Tuning an antibody Fv against an antibiotic biosynthesis monooxygenase

An arginine projects from a strand of the antibiotic biosynthesis monooxygenase of Actinomycetes, with an aspartate beside it and hydrophobic helix residues nearby. This surface is the site for the antibody Fv variants compared here. All structures and outcomes are computed, and none rests on a binding measurement.

Target: MAYVVLATWIAKPGEADAIRKILETVTPGNRAEEKVLAFQAHVSKDDPNTFVLYEKYADASGYADHRGTEAFKTHVLGDAIPRLADRTVREFETIE

Starting Fv: VH: EVQLVQSGAEVKKPGESLKISCKGSGYTSTKYYIAWVRQMPGKGLEWMGMIEMDLLDIRYSPSFQGQVTISADKSITTAYLQWSSLKASDTAMYYCARREISNPDGLIYWGQGTLVTVSS VL: DIVMTQTPLSSPVTLGQPASISCRSSQSLELSGGENRLSWLQQRPGQPPRLLIYKASNRFSGVPDRFSGSGAGTDFTLKISRVEAEDVGVYYCMQYILPPYTFGGGTKVEIK

A model of the two together, with the target as the first chain:
Amino acid sequence: MAYVVLATWIAKPGEADAIRKILETVTPGNRAEEKVLAFQAHVSKDDPNTFVLYEKYADASGYADHRGTEAFKTHVLGDAIPRLADRTVREFETIE
Amino acid sequence: EVQLVQSGAEVKKPGESLKISCKGSGYTSTKYYIAWVRQMPGKGLEWMGMIEMDLLDIRYSPSFQGQVTISADKSITTAYLQWSSLKASDTAMYYCARREISNPDGLIYWGQGTLVTVSS
Amino acid sequence: DIVMTQTPLSSPVTLGQPASISCRSSQSLELSGGENRLSWLQQRPGQPPRLLIYKASNRFSGVPDRFSGSGAGTDFTLKISRVEAEDVGVYYCMQYILPPYTFGGGTKVEIK
């Protein structure tokens, strides 16, 4: 049983390119974290300001560890989040 | 059920500091914002700002940036609104309200309000 | 900041008659996919505000079906089909599409 986070990020007007670049920058390091089983950012085909992040962790401690990394503090908290108009986070357990 | 309980009414003098609180209970989600809303006597509602309780992301209305401090202690599910030096014009009712992150439906749950009176 | 303009300022109504409140925003409140980030709040005398309608037209749990919301984009309406004594208070629209969240100026509903 794995722990899944689906995050939706809606960029402020004019911020979508910066959000895209931040997601490109952090994805390799995120995938390398011990408890991260998958990490994939997506941009909506209908709305260039809307992004969906699929994040799969071995367990909830993996998500806690992810949020404690220096990369998260620098690129997510310090850069991406201020550029968002809206953010949602939904949590799941895998079936199987 | 979710409840927001605010600290009691305050009577203060200009120049004094103040920190009021908003404590949540009855969780259905661990991911939410607490917003602070001012209502001056006989006036409408003004969004002052909000804090996201998981990441402690703070957003201020430009009208209140630098005028107040929003903070939280997530270990006790409590958000705070703080003044370093109160003015008579800070006399108002202050509400906290909760916005869910997982399914944002506006400001769903409201505290009972904290009346702050600032007078000489 | 998104400006929310609410009319009328005061709505005296005969008990049992309908009331209609208009809200207009300076910018569209519609996300891609059609969701409108507009809510309606009720504040009864001496009470905190409470949520009535979210996403422009969805009644919040426990809100009587005499309350209905409609509209999209920049123009929204709250209707009360038959005003009851408990509906006295001030009604606010609020946008939550872009911080800072902003409110309309309020509409006082009262029994004449």

The prefixes H: and L: mark the binder's heavy and light chains, and target residues have no prefix. Numbering is sequential along each chain. Each round mutates the baseline, the best design so far.

Problem. What happens when H:D54E in CDR-H2 is paired with L:L98W in CDR-L3?

Solution. The pair is expected to hurt, so the baseline stays. H:D54 forms a salt bridge with R67, and L:L98 rests against A85. The larger replacements may fit poorly, but the variant has no reliable model to confirm this.

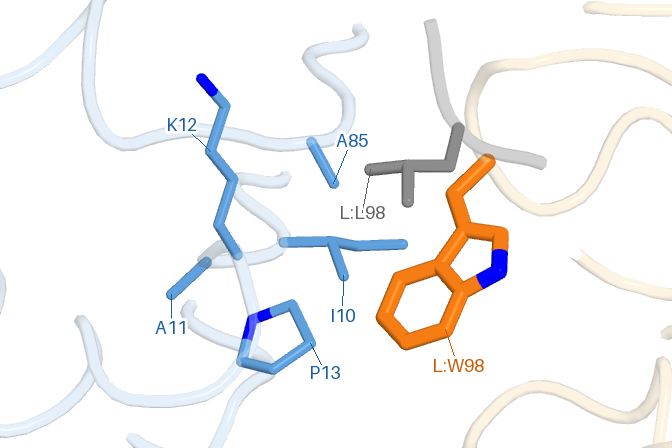
L:L98W near I10, K12, P13 and A85, with the old side chain gray, the new one orange and target residues blue. Throughout, dashed lines are the polar contacts of just the one model drawn; only those that persist from model to model count as bonds in the text.

Problem. How do H:I101P in CDR-H3 and L:R37P in CDR-L1 fare?

Solution. They are expected to hurt badly and are dropped. H:I101 lies against strand residues T88 and V89, while L:R37 pairs with D86. The new contacts are uncertain, but proline has no charge to offer D86 and may distort either loop.

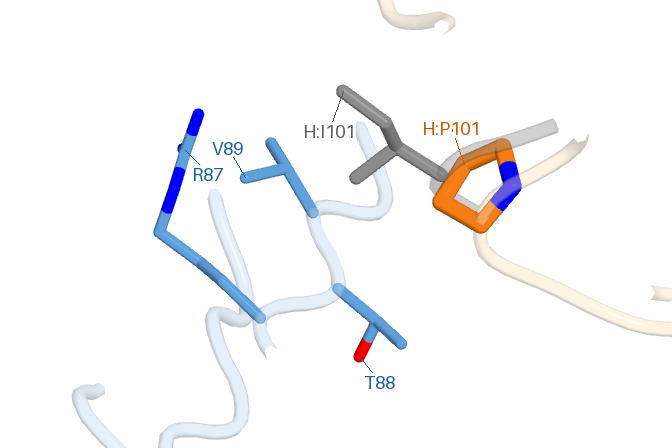
H:I101P laid onto the earlier pose, beside R87, T88 and V89.

Problem. What about H:I101M and L:R37H at the same positions?

Solution. These are also expected to hurt, though less, and are not kept. No dependable pose emerges. Mostly neutral histidine is probably a poorer partner for D86, and flexible methionine may sit differently on T88 and V89.

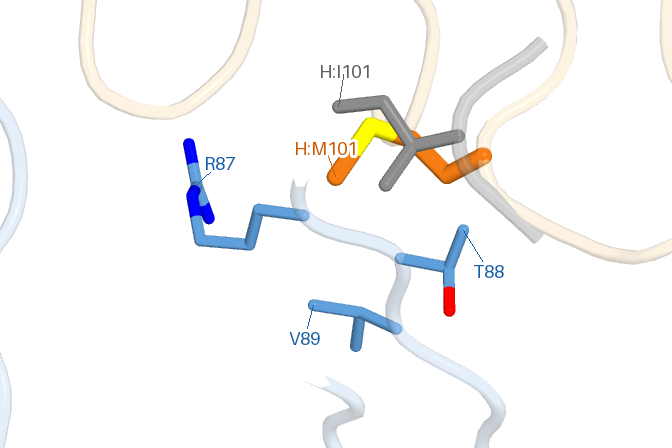
H:I101M beside R87, T88 and V89.

Problem. What follows from H:E52D in CDR-H2 with L:S32G in CDR-L1?

Solution. This round is expected to help greatly and becomes the baseline. H:D52 retains the salt bridge to R87, while L:G32 replaces serine's packing against loop residue D47 with a backbone hydrogen bond. H:D54 also gains a bridge to R87, and H:L55 reaches I81 and R87. Smaller residues may let the loops settle closer, but neither mutation can be credited alone.

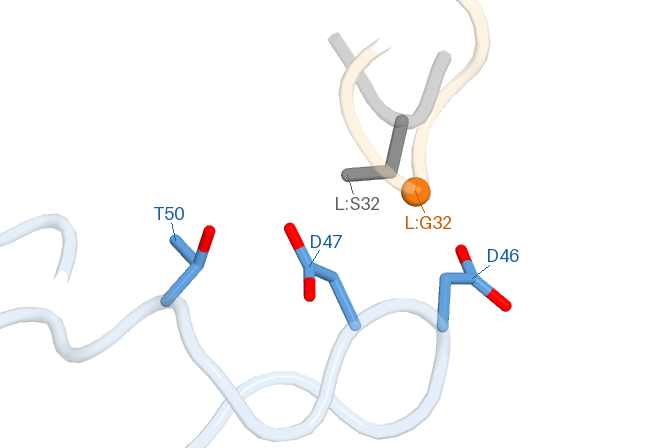
L:S32G near D46, D47 and T50.

Problem. How does the design respond to H:L55G and H:D57K, both in CDR-H2?

Solution. The mutations are expected to hurt severely, and the baseline stands. H:L55 nestles against F72, L77, I81 and R87, and H:D57 touches I81. The variant cannot be placed reliably. Glycine presumably gives up leucine's hydrophobic packing, and the charge reversal may add to the cost.

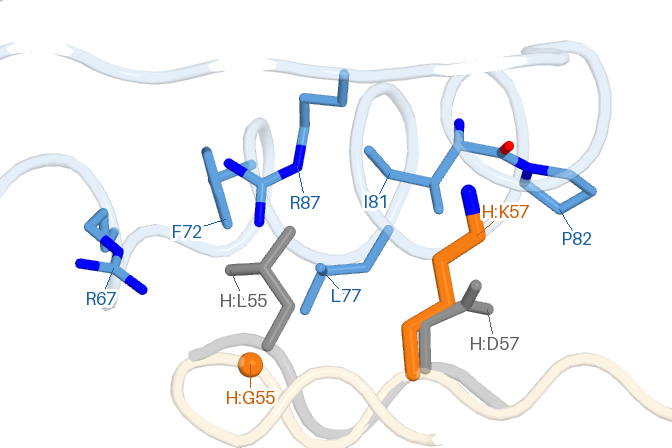
H:L55G and H:D57K laid onto the earlier pose, near F72, L77, I81 and R87.

Problem. What is the effect of H:D52S with L:G32E?

Solution. Together they are expected to hurt, so neither is retained. H:S52 offers R87 a hydrogen bond in place of a salt bridge. L:E32 touches D46 but loses the backbone bond to D47 and puts negative charge near both aspartates. Elsewhere, the bridge from H:D54 to R67 disappears. New links from H:Y33 and H:D57 to R87 apparently fail to compensate.

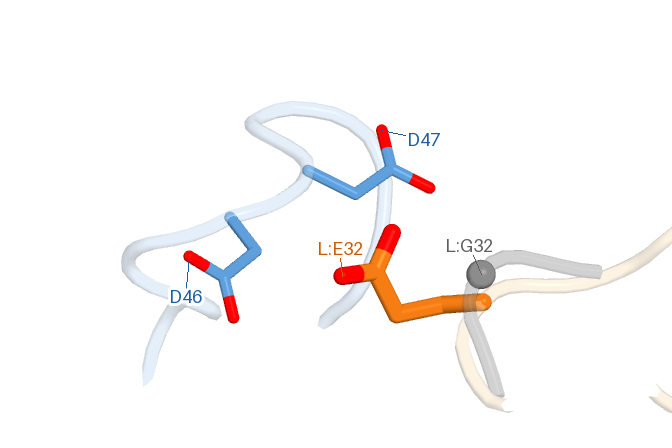
L:G32E near D46 and D47, with the old binder laid onto the new pose.

Problem. What does H:D57F do by itself?

Solution. It is expected to help and joins the baseline. The aspartate touches I81, whereas the phenylalanine covers both I81 and P82. A nonpolar ring probably suits this hydrophobic helix surface better than a charged group.

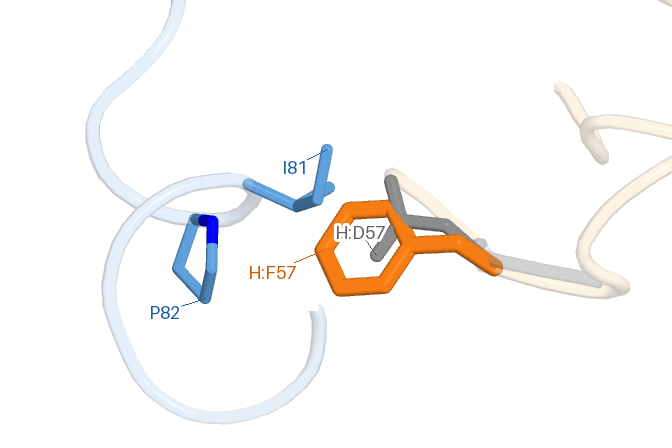
H:D57F beside I81 and P82.

Problem. And H:R99T alone, in CDR-H3?

Solution. This mutation is expected to hurt greatly and is discarded. H:R99 forms a salt bridge with D86, while threonine makes no lasting contact with the target. Short and neutral, it seems to lack both the reach and the charge needed here.

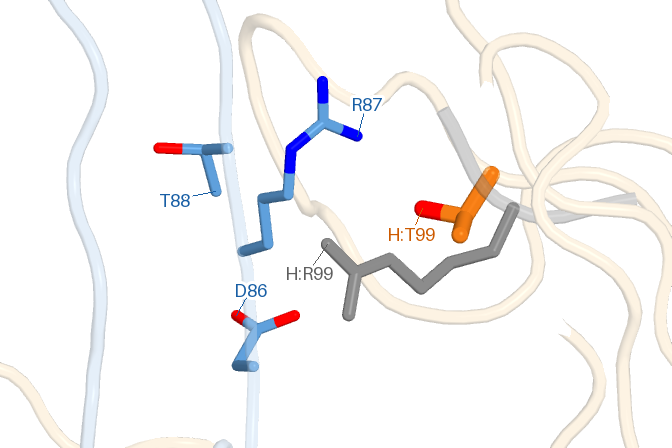
H:R99T near D86, R87 and T88.

Problem. What comes of H:Y32S in CDR-H1 together with H:D52E?

Solution. The combination is expected to help and is the new baseline. Neither H:Y32 nor H:S32 steadily touches the target, and both H:D52 and H:E52 bridge to R87. H:R99 gains a hydrogen bond to the R87 backbone, and H:K31 is no longer near the like charge of R67. These shifts may outweigh lost packing on E91 and P82, though the contacts do not reveal which mutation is responsible.

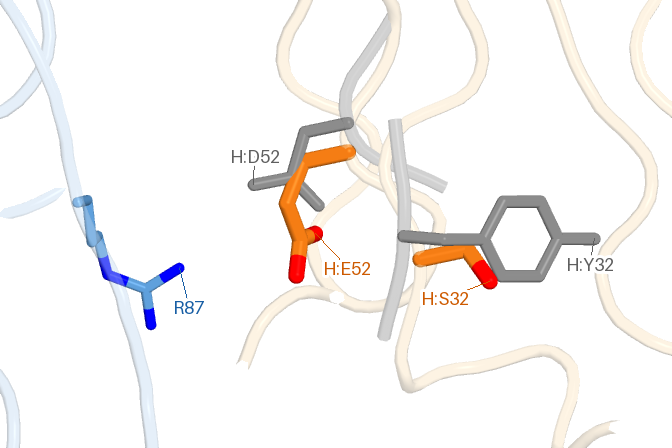
H:D52E and H:Y32S, shown with R87.

Problem. How do H:R99K and H:I101V compare with this baseline?

Solution. They are expected to hurt and are set aside. Lysine keeps the bridge to D86 but loses the bond to the R87 backbone. Valine touches T88 and R90, giving up isoleucine's packing and backbone hydrogen bond with V89. Bonds to the strand's backbone may therefore matter alongside charge.

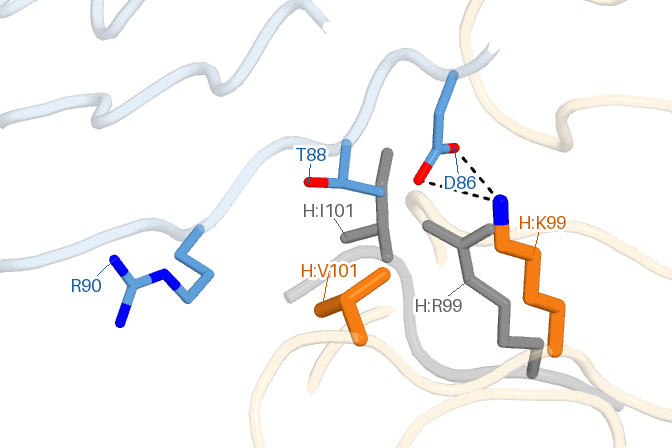
H:I101V and H:R99K near D86, T88 and R90, with the old binder laid onto the new pose.

Problem. What does H:I101F do alone?

Solution. It is expected to make little difference, so H:I101 stays. The ring lies on T88 and V89, but the backbone bond with V89 is lost, as is the bond from H:R99 to R87. New packing and a bridge from H:D54 to R87 may balance these losses.

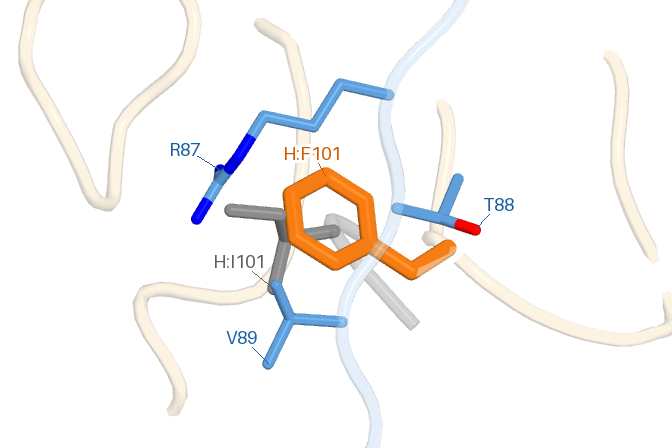
H:I101F beside R87, T88 and V89.

Problem. What if H:D54L accompanies H:I101Y?

Solution. The result is expected to hurt badly and is not carried forward. Leucine cannot replace the salt bridge to R67, and without a trustworthy pose, tyrosine's fit at V89 is unknown. Since H:F101 is tolerated, the lost charge is a plausible cause, but tyrosine's hydroxyl could also interfere.

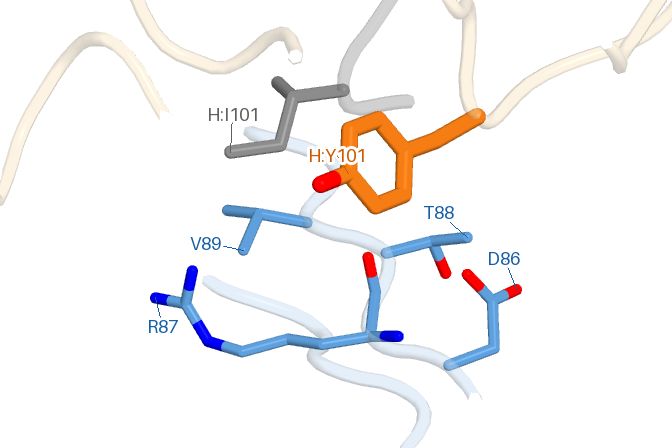
H:I101Y laid onto the earlier pose, near D86, R87, T88 and V89.

Problem. Where do H:L55I and L:G32P leave the design?

Solution. They are expected to hurt, leaving the baseline unchanged. H:I55 keeps F72 and L77 but trades R67 for I81. L:P32 touches D47 without glycine's backbone hydrogen bond. That missing bond, isoleucine's different branching, or both could account for the decline.

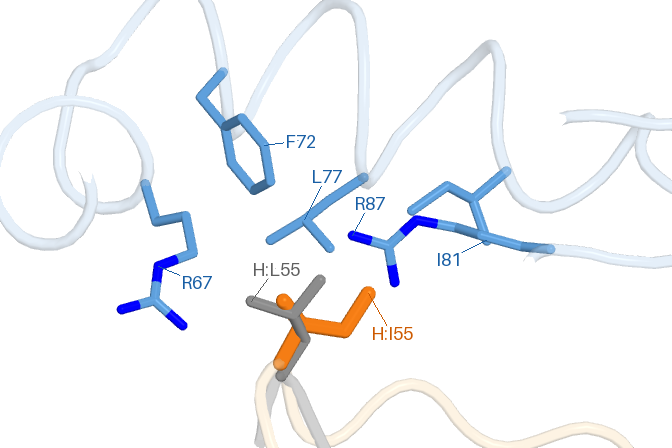
H:L55I among R67, F72, L77, I81 and R87.

Problem. What results from H:K31L in CDR-H1 with H:R59D in CDR-H2?

Solution. This pair is expected to hurt greatly and is dropped. H:L31 touches E91 but loses lysine's salt bridge to it. H:R59, despite lying near positive K12, hydrogen-bonds to the backbones of I81 and L84, whereas H:D59 holds no steady contact. Either loss of polar bonding may contribute.

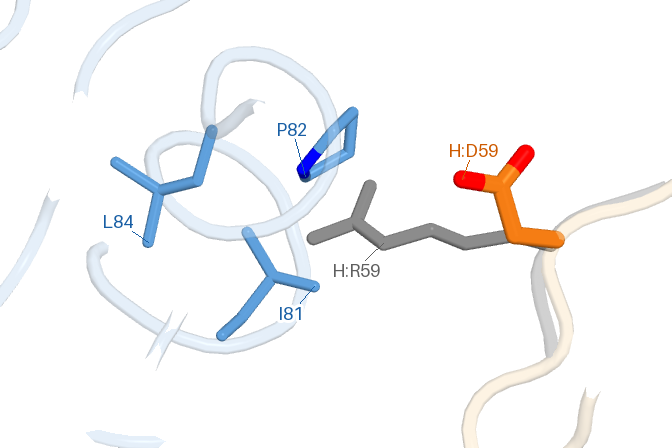
H:R59D near I81, P82 and L84.

Problem. How does H:Y33D in CDR-H1 fare with H:I101L?

Solution. The round is expected to hurt, and the baseline holds. H:Y33 hydrogen-bonds to the R87 backbone, while aspartate makes no stable contact. H:L101 preserves the packing and backbone bond at V89 and adds T88. Losing the tyrosine may matter, but H:R59 also loses its bond to I81, and neither mutation is tested alone.

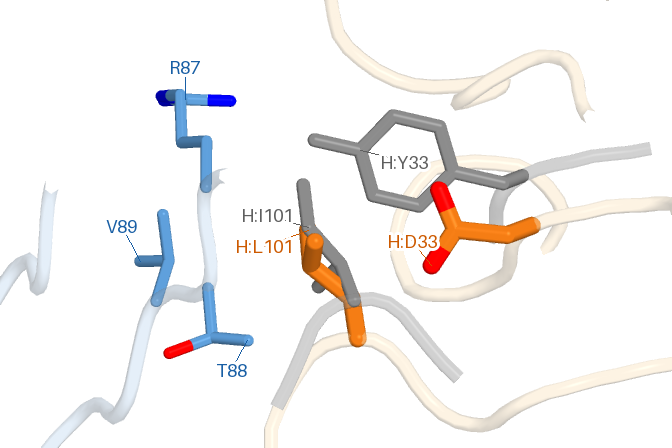
H:I101L and H:Y33D near R87, T88 and V89.

The best design overall comes from the ninth round and is predicted to bind far better than the start. It carries H:Y32S, H:D57F and L:S32G, with H:E52 restored.

Final Fv: VH: EVQLVQSGAEVKKPGESLKISCKGSGYTSTKSYIAWVRQMPGKGLEWMGMIEMDLLFIRYSPSFQGQVTISADKSITTAYLQWSSLKASDTAMYYCARREISNPDGLIYWGQGTLVTVSS VL: DIVMTQTPLSSPVTLGQPASISCRSSQSLELGGGENRLSWLQQRPGQPPRLLIYKASNRFSGVPDRFSGSGAGTDFTLKISRVEAEDVGVYYCMQYILPPYTFGGGTKVEIK

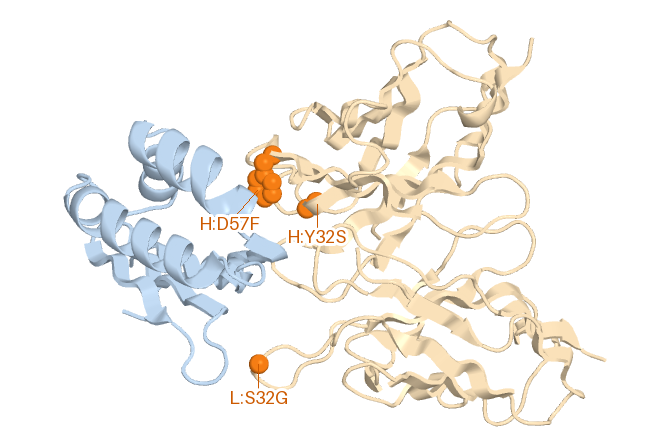
The final complex, with the target pale blue, the binder pale orange and side chains that differ from the start as orange spheres.

The predictions favor a binder that complements this site's charges. Acidic H:E52 and H:D54 meet R87 and R67, basic H:R99 and L:R37 meet D86, and H:K31 meets E91. The evidence is clearest for H:R99, since the others change only in pairs. Favored designs also hydrogen-bond to the target's backbone through H:Y33, H:R59, H:R99 and H:I101, although phenylalanine does about as well at the last position.

Against the helical patch, the models prefer hydrophobic H:L55 and H:F57, and beside the acidic loop they prefer small L:G32. They argue against shortening the arginines, stripping the side chain from H:L55, placing negative charge near D46 and D47, or introducing proline at the contact positions tested.